Engineer: The target is thioredoxin: MEKEISSYEEFKEEIKEGTVLVDFYAIWCGPCQMLSPIIEEIANEHPEIKVLRVNTDKVQEAAAAYNIYSIPTLLYFKDGNLVDQSVGYRPKNSILAFLKIK

The starting nanobody, numbered sequentially along its chain, is: QVQLQESGGGLVQPGGSLRLSCAASGSISNIYEMGWYRQAPGKQREQVATISSGGSTDYADSVKGRFTISRDNAKNTVYLQMNSLKPEDTAVYYCNARLYASPYANVASWGQGTQVTVSS

Predicted starting complex, target first:
Amino acid sequence: MEKEISSYEEFKEEIKEGTVLVDFYAIWCGPCQMLSPIIEEIANEHPEIKVLRVNTDKVQEAAAAYNIYSIPTLLYFKDGNLVDQSVGYRPKNSILAFLKIK
Amino acid sequence: QVQLQESGGGLVQPGGSLRLSCAASGSISNIYEMGWYRQAPGKQREQVATISSGGSTDYADSVKGRFTISRDNAKNTVYLQMNSLKPEDTAVYYCNARLYASPYANVASWGQGTQVTVSS
């Protein structure tokens, strides 16, 4: 289930536990628009993964905290620890590999 | 890299006017749209106005008819003319540039902000 983050405080709380995928995006960003339906598919197929969406225009503090300069950017957390980062659009199979899903 | 420098903020009475400027410098060839956002204390940053490299403009409903965005291509500068200012326009105003980075990614660049205060 995807969740739209509305504040940096909410972001910090949501990444503390479990397996978390974060999609940093902006509404005007073409590659972000291409990625969005793929992230939604993954969220539906893998309910064990908490999927967060962060609009970088609105929640700038979260983007700054993780040095997000290019969008889209995916961050992958396990129990509050950043495991890996992926910059730019990539197809579904590549994202599944990034998440270590066979 | 792109650097954005805002100017023109200040204190003004309700009904007054201000003109904000944002000069872009550095690696500016990939900028395809520039604009203004604002953020009041305790609120999210919101888009105010944008202007594309082709001259197309867009405005938030709250500022239509009062604010005008324009650009001077020779100076790589965008302007926000703010008329009929209201207390609710009080915010830090940020210049923004949207850049093509690759077919797979875009970049946003931001200025440091300029304070606009509308108060009697």

Analyst: All structures and binding outcomes here are computed predictions, not laboratory measurements.

Engineer: Binder Y32, in CDR1, rests against target W28, while Y104, in CDR3, lies against target Y89 and shares a backbone hydrogen bond with it. Does Y32G+Y104N push predicted affinity up or down?

Analyst: Down, by a lot. The variant has no reliable bound position. Losing aromatic packing is a plausible cause, but the effects of the two replacements can't be separated.

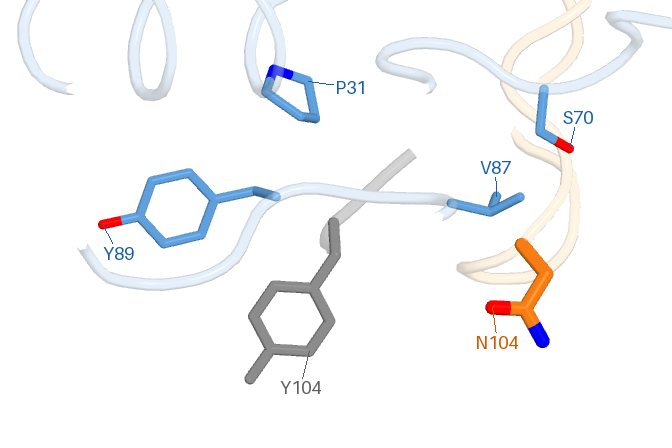
Y104N is overlaid on the baseline's pose, with the old side chain gray, the new one orange, and target P31, S70, V87 and Y89 blue. The close-ups each come from a single predicted structure, whose polar contacts are dashed; a bond that most other predictions lack is treated as absent in the text.

Engineer: Binder P103, in CDR3, only grazes target P31. Would P103G be expected to give me a better binder?

Analyst: No, a much worse one in the prediction, with no dependable placement. So light a contact hardly explains that. Proline restricts the backbone and glycine frees it, so the loop may lose its shape.

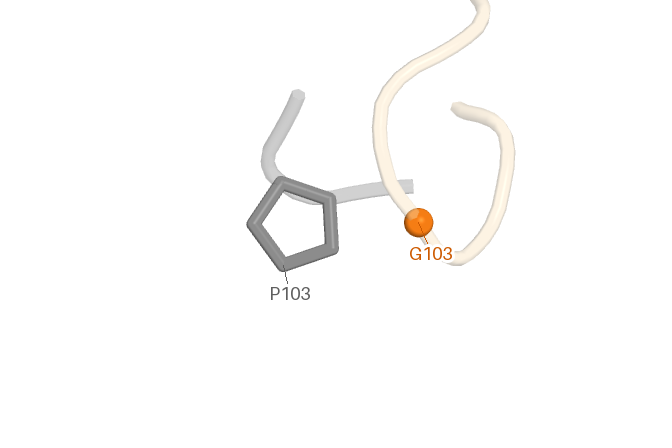
P103G is overlaid on the baseline's pose, with no target residue near enough to draw.

Engineer: In the binder's CDR3, R98 leans on target W28 and V107 on target S70. Is R98Y+V107D predicted to bind more strongly?

Analyst: No, it appears to bind far more weakly, and its contacts are uncertain. Tyrosine may fit poorly where the flexible arginine lay, or aspartate may bury a charge without a partner.

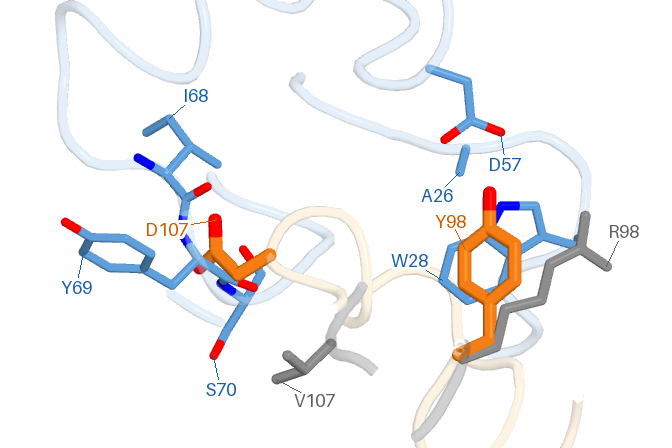
R98Y+V107D is overlaid on the baseline's pose beside target W28, D57, Y69 and S70.

Engineer: Binder N106, in CDR3, nestles against target W28, C29 and P31, hydrogen-bonds to the target's G30 backbone, and pairs backbones with target I71. Is N106K modelled as stronger than the baseline?

Analyst: No, far weaker, with no convincing complex predicted. Lysine is probably too long, and its charge too costly to bury, where a compact neutral amide fits.

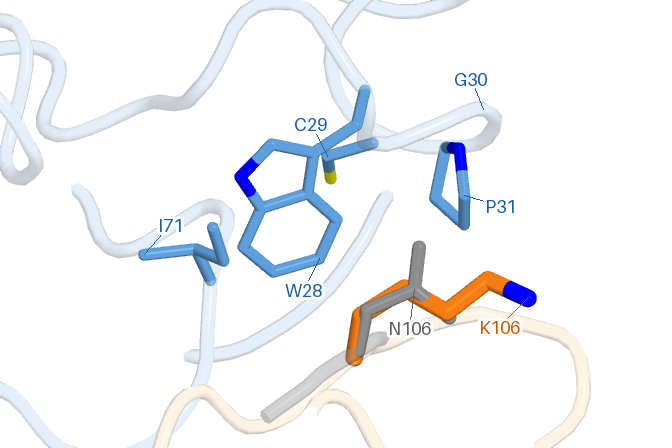
N106K is shown with target W28, C29, G30, P31 and I71.

Engineer: Y32W+N106K combines that lysine with a larger ring at binder Y32, which touches target W28. Which way does computed affinity move?

Analyst: Sharply down, and no clear binding mode emerges. N106K does this alone, so I can only say that tryptophan doesn't rescue it.

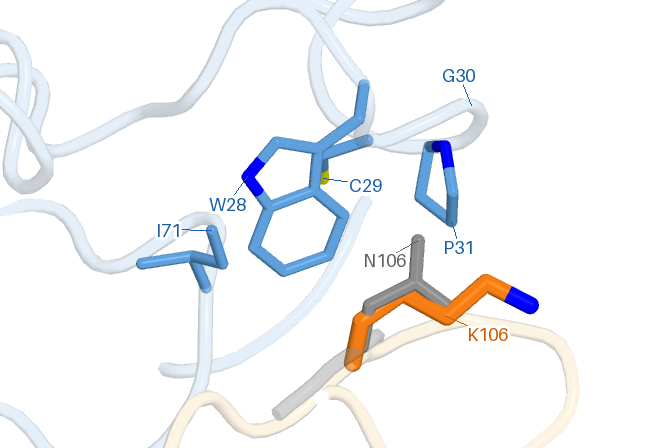
N106K from this pair appears among target W28, C29, G30, P31 and I71.

Engineer: Binder R98 and N106 both contact target W28. Would ordering R98S+N106Y give me a better binder than I have now?

Analyst: No, the prediction is a much worse binder that can't be placed reliably. Serine may be too short to reach target W28, and tyrosine may crowd its surroundings.

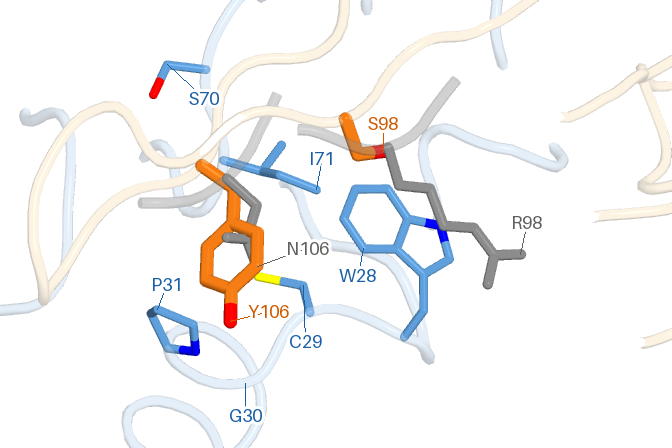
R98S+N106Y is shown near target W28, C29, P31, S70 and I71.

Engineer: Binder A105, in CDR3, brushes target P31, S70, I71, P72 and G88. Is A105P predicted to bind more strongly?

Analyst: No, it appears far weaker, without a settled pose. The binder residues on either side make backbone hydrogen bonds to the target, and proline may bend that stretch out of alignment.

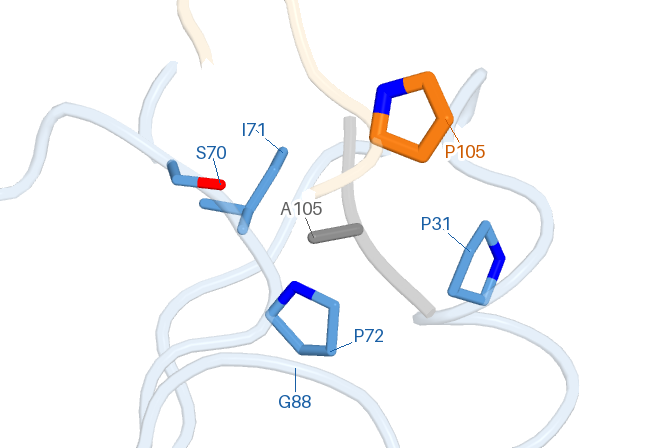
A105P is shown amid target P31, S70, I71, P72 and G88.

Engineer: N106Y alone replaces the binder's asparagine beside target W28 through P31. Is this variant stronger than the baseline?

Analyst: No, it is predicted to be much weaker, and its position is unresolved. Since neutral tyrosine fares badly too, size or loss of the amide seems a better explanation here than lysine's charge alone.

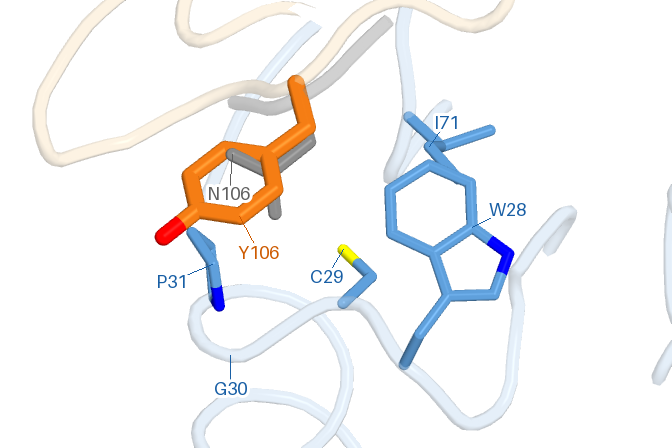
N106Y is shown beside target W28, C29, G30, P31 and I71.

Engineer: R98A shortens the binder's arginine that lies along target W28. I'd welcome your opinion on whether that pushes affinity up or down.

Analyst: Far down in the prediction, leaving no trustworthy contacts. This isolates R98 as important, probably because its long chain and flat, charged tip suit a tryptophan ring that alanine can't reach.

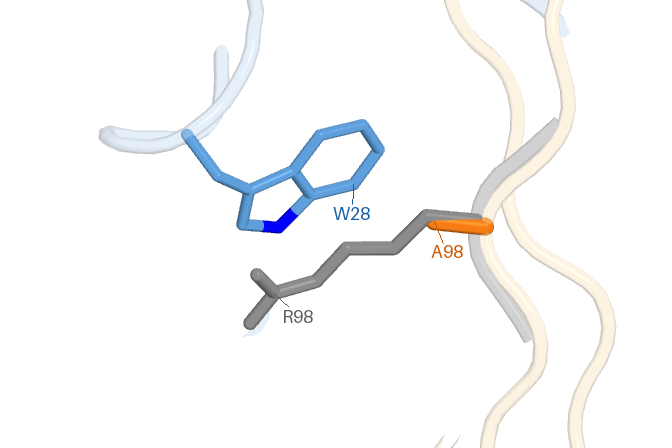
R98A is overlaid on the baseline's pose next to target W28.

Engineer: R98K+Y104L keeps a positive charge by target W28 and a hydrophobic group by target Y89. Would it give me a better binder?

Analyst: No, a much worse predicted binder. Binder K98 still meets target W28, and L104 keeps the packing and backbone bond with target Y89, so the contacts don't explain the drop. Flat groups may simply fit these rings better.

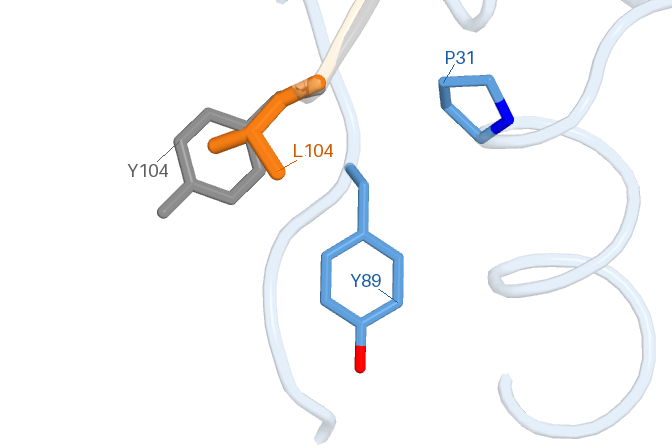
Y104L is shown with target P31 and Y89.

Engineer: In the binder's CDR3, A101 has no consistent target contact and A108 touches target W28. Is A101Y+A108F predicted to bind more strongly?

Analyst: Yes, it appears stronger, and becomes the baseline. Binder F108 reaches target W28, T56, I68, Y69 and I71, and forms a backbone hydrogen bond with that Y69. Binder Y101 makes no lasting contact, so phenylalanine filling a largely hydrophobic patch is the likelier cause, though it isn't tested alone.

Elsewhere, binder Q39 gains a hydrogen bond to target E61, R45 a backbone bond to target K58, and R98 a salt bridge to target D57. Binder Y37 loses its hydrogen bond to target D57, W110 its packing there, and N106 its bond to target G30.

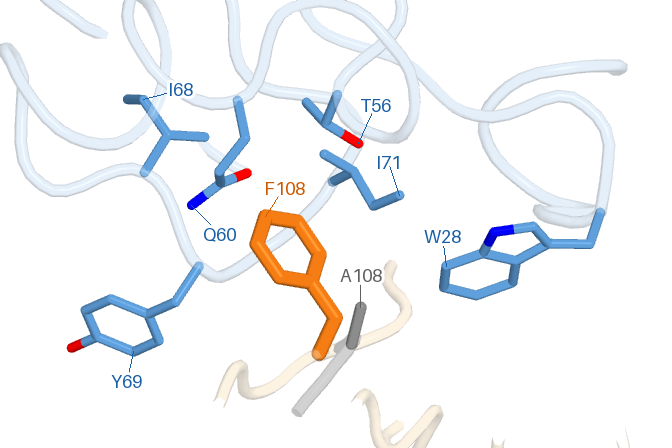
A108F is shown among target W28, T56, Q60, I68, Y69 and I71.

Engineer: In this baseline, binder P103 skims target P31 and M34, and A105 skims target P31, I71, P72 and G88. Is P103V+A105Y stronger?

Analyst: No, it is predicted to be about equivalent, so the baseline stays. Binder V103 grazes target P31, and Y105 settles against target S70. Branched valine may restrain the loop better than glycine, although the two replacements could also offset each other.

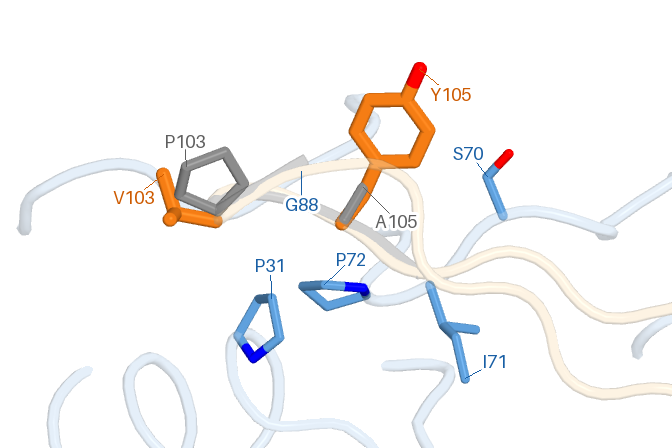
P103V+A105Y is shown near target P31, S70, I71, P72 and G88.

Engineer: Binder N106 touches target W28 and pairs backbones with target I71, while F108 covers the patch around target Y69. Does N106G+F108A move predicted affinity up or down?

Analyst: Steeply down, with no credible bound arrangement. Removing both side chains probably strips away much of the packing around target W28, and glycine may also loosen the loop.

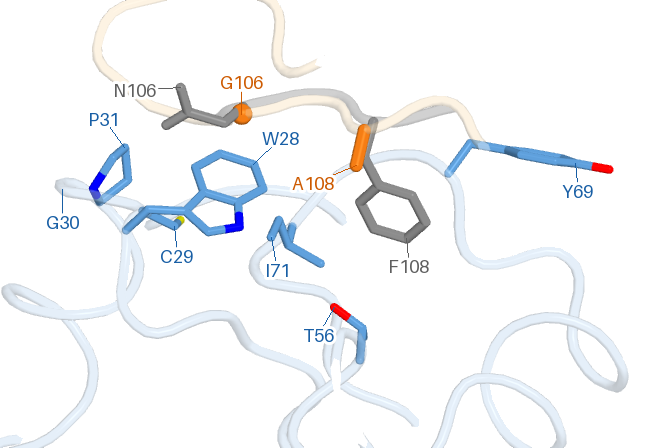
N106G+F108A is shown with target W28, C29, P31, T56, Y69 and I71.

Engineer: Binder S102, in CDR3, makes only glancing contact with target P31. Would S102L give me a better binder?

Analyst: No, a far worse one as modelled. Leucine finds no steady partner on the target, and the contacts don't account for so large a loss. The loop may need a small or polar residue here.

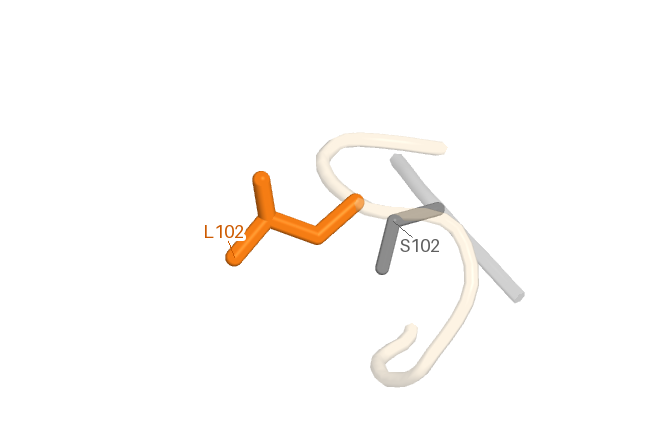
S102L is shown with no target residue close enough to draw.

Engineer: Binder R98 now has both target W28 and D57 as partners, and Y104 still lies against target Y89. Is R98H+Y104S predicted to bind more strongly?

Analyst: No, it appears much weaker, and where it sits is unclear. Histidine is shorter and mostly neutral, so it likely gives up the salt bridge, while serine offers little packing surface.

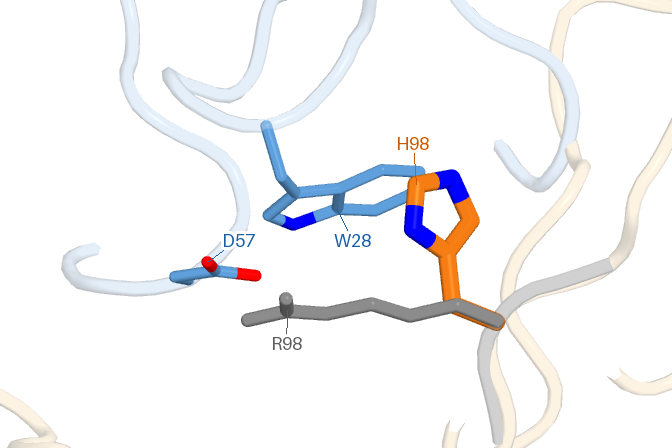
R98H is overlaid on the baseline's pose beside target W28 and D57.

Engineer: Y104G+A105L removes the binder's ring from target Y89 and enlarges the alanine near target P31, I71, P72 and G88. Is it stronger than the baseline?

Analyst: No, it is computed to be weaker. Binder G104 keeps the backbone bond to target Y89 but loses the packing. Binder L105 meets target S70 and V87, and V107 no longer rests on target Y69. The new leucine contacts apparently don't make up for the losses.

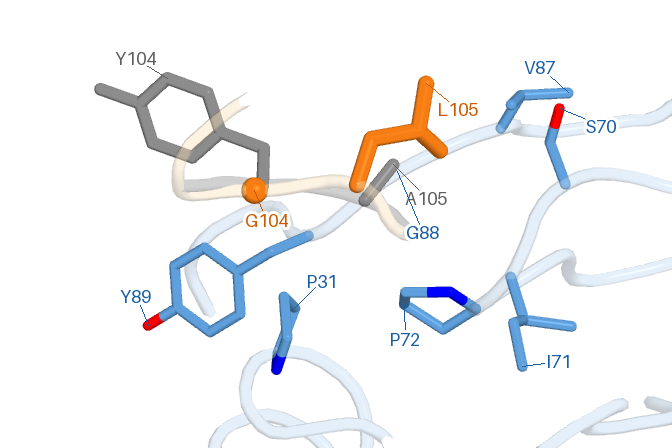
Y104G+A105L is shown with target P31, S70, V87, G88 and Y89.

Engineer: Y104F takes only the hydroxyl off the binder's ring against target Y89. Does expected affinity go up or down?

Analyst: Neither direction, it seems, so the baseline keeps tyrosine. Phenylalanine preserves both the packing and the backbone bond, which suggests the hydroxyl contributes little.

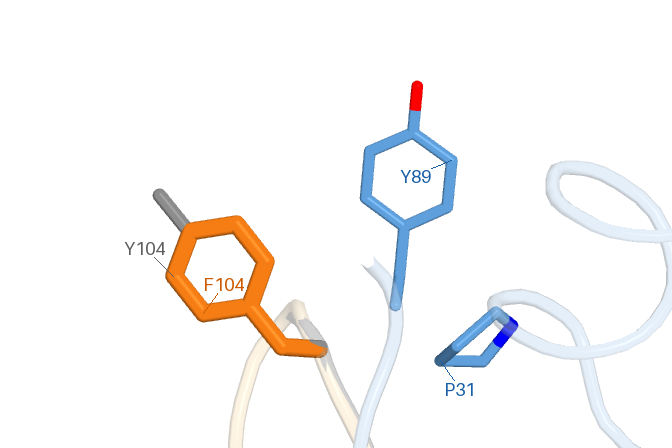
Y104F is shown beside target P31 and Y89.

Engineer: Binder V107 sits against target Y69 and S70. Would ordering V107A give me a better binder?

Analyst: Yes, a better predicted binder, and it becomes the baseline. Alanine only brushes target W28, Y69 and S70. Binder R98 loses its salt bridge to target D57, and F108 its contact with target I68. These losses don't explain a gain, but a smaller side chain might let the neighbouring backbone settle with less strain.

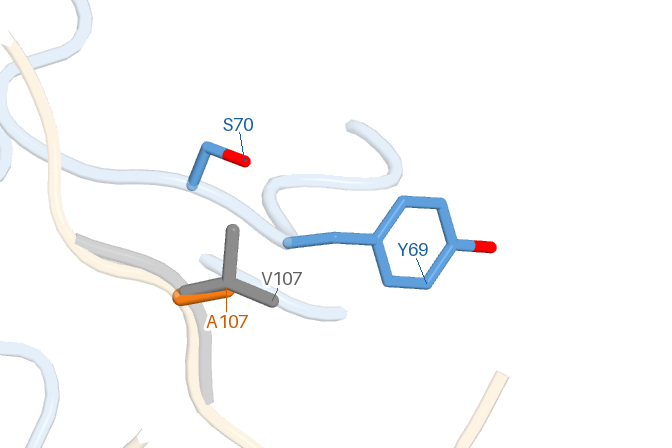
V107A is shown next to target Y69 and S70.

Engineer: Binder N106 now contacts target W28 and C29, and F108 contacts target W28, T56, Y69 and I71. Is N106Y+F108W predicted to bind more strongly?

Analyst: No, it appears far weaker. The backbone bonds persist, binder Y106 adds target P31, and A107 presses on target S70. Binder W108 adds target A63, I68 and S70 but leaves target W28. The extra contacts evidently don't ensure a better fit. N106Y is a suspect because it is harmful alone in the starting design, though tryptophan may contribute.

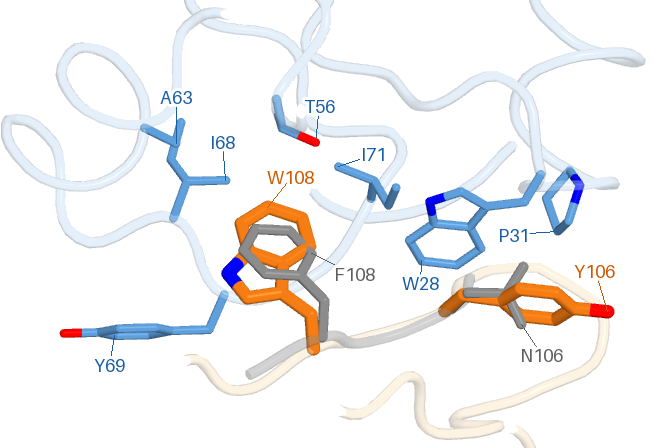
N106Y+F108W is shown among target W28, P31, T56, A63, I68, Y69 and I71.

Engineer: Which design comes out best overall?

Analyst: The one carrying A101Y+V107A+A108F. It is predicted to bind far better than the start, with a confidently modelled interface: QVQLQESGGGLVQPGGSLRLSCAASGSISNIYEMGWYRQAPGKQREQVATISSGGSTDYADSVKGRFTISRDNAKNTVYLQMNSLKPEDTAVYYCNARLYYSPYANAFSWGQGTQVTVSS

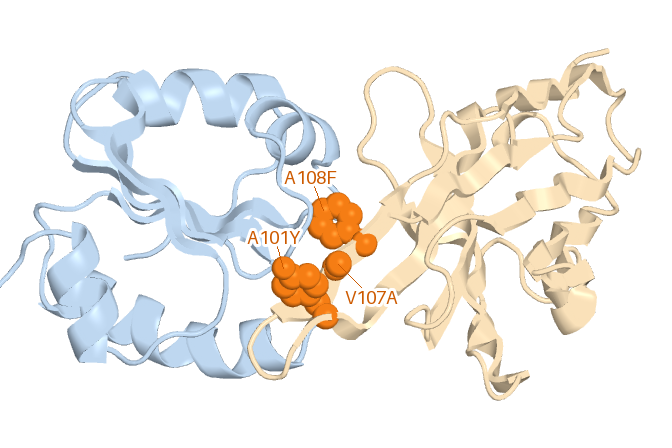
The whole final complex is shown with the target pale blue, the binder pale orange, and side chains that differ from the start as orange spheres.

Engineer: What does this target want from a binder?

Analyst: The predictions favor surrounding target W28 with binder Y32, R98, N106 and F108, while the CDR3 backbone at 104, 106 and 108 hydrogen-bonds to target Y89, I71 and Y69, respectively. The binder's framework adds hydrogen bonds from Y37 to target D57, Q39 to target E61 and Q44 to the target's S6 backbone, with R45 and W110 against target Q60. No variant tests those framework positions.

For binder side chains, they favor arginine at 98, compact asparagine at 106, and an aromatic ring at 104, with or without the hydroxyl. Alanine is preferred to valine at 107. Phenylalanine appears to suit 108, though it arrives together with Y101.

They disfavor shortening 98 to alanine, putting lysine or tyrosine at 106, and placing leucine at 102, glycine at 103 or proline at 105. Those last three positions hardly touch the target, so preserving the loop's shape probably matters alongside the contacts it makes.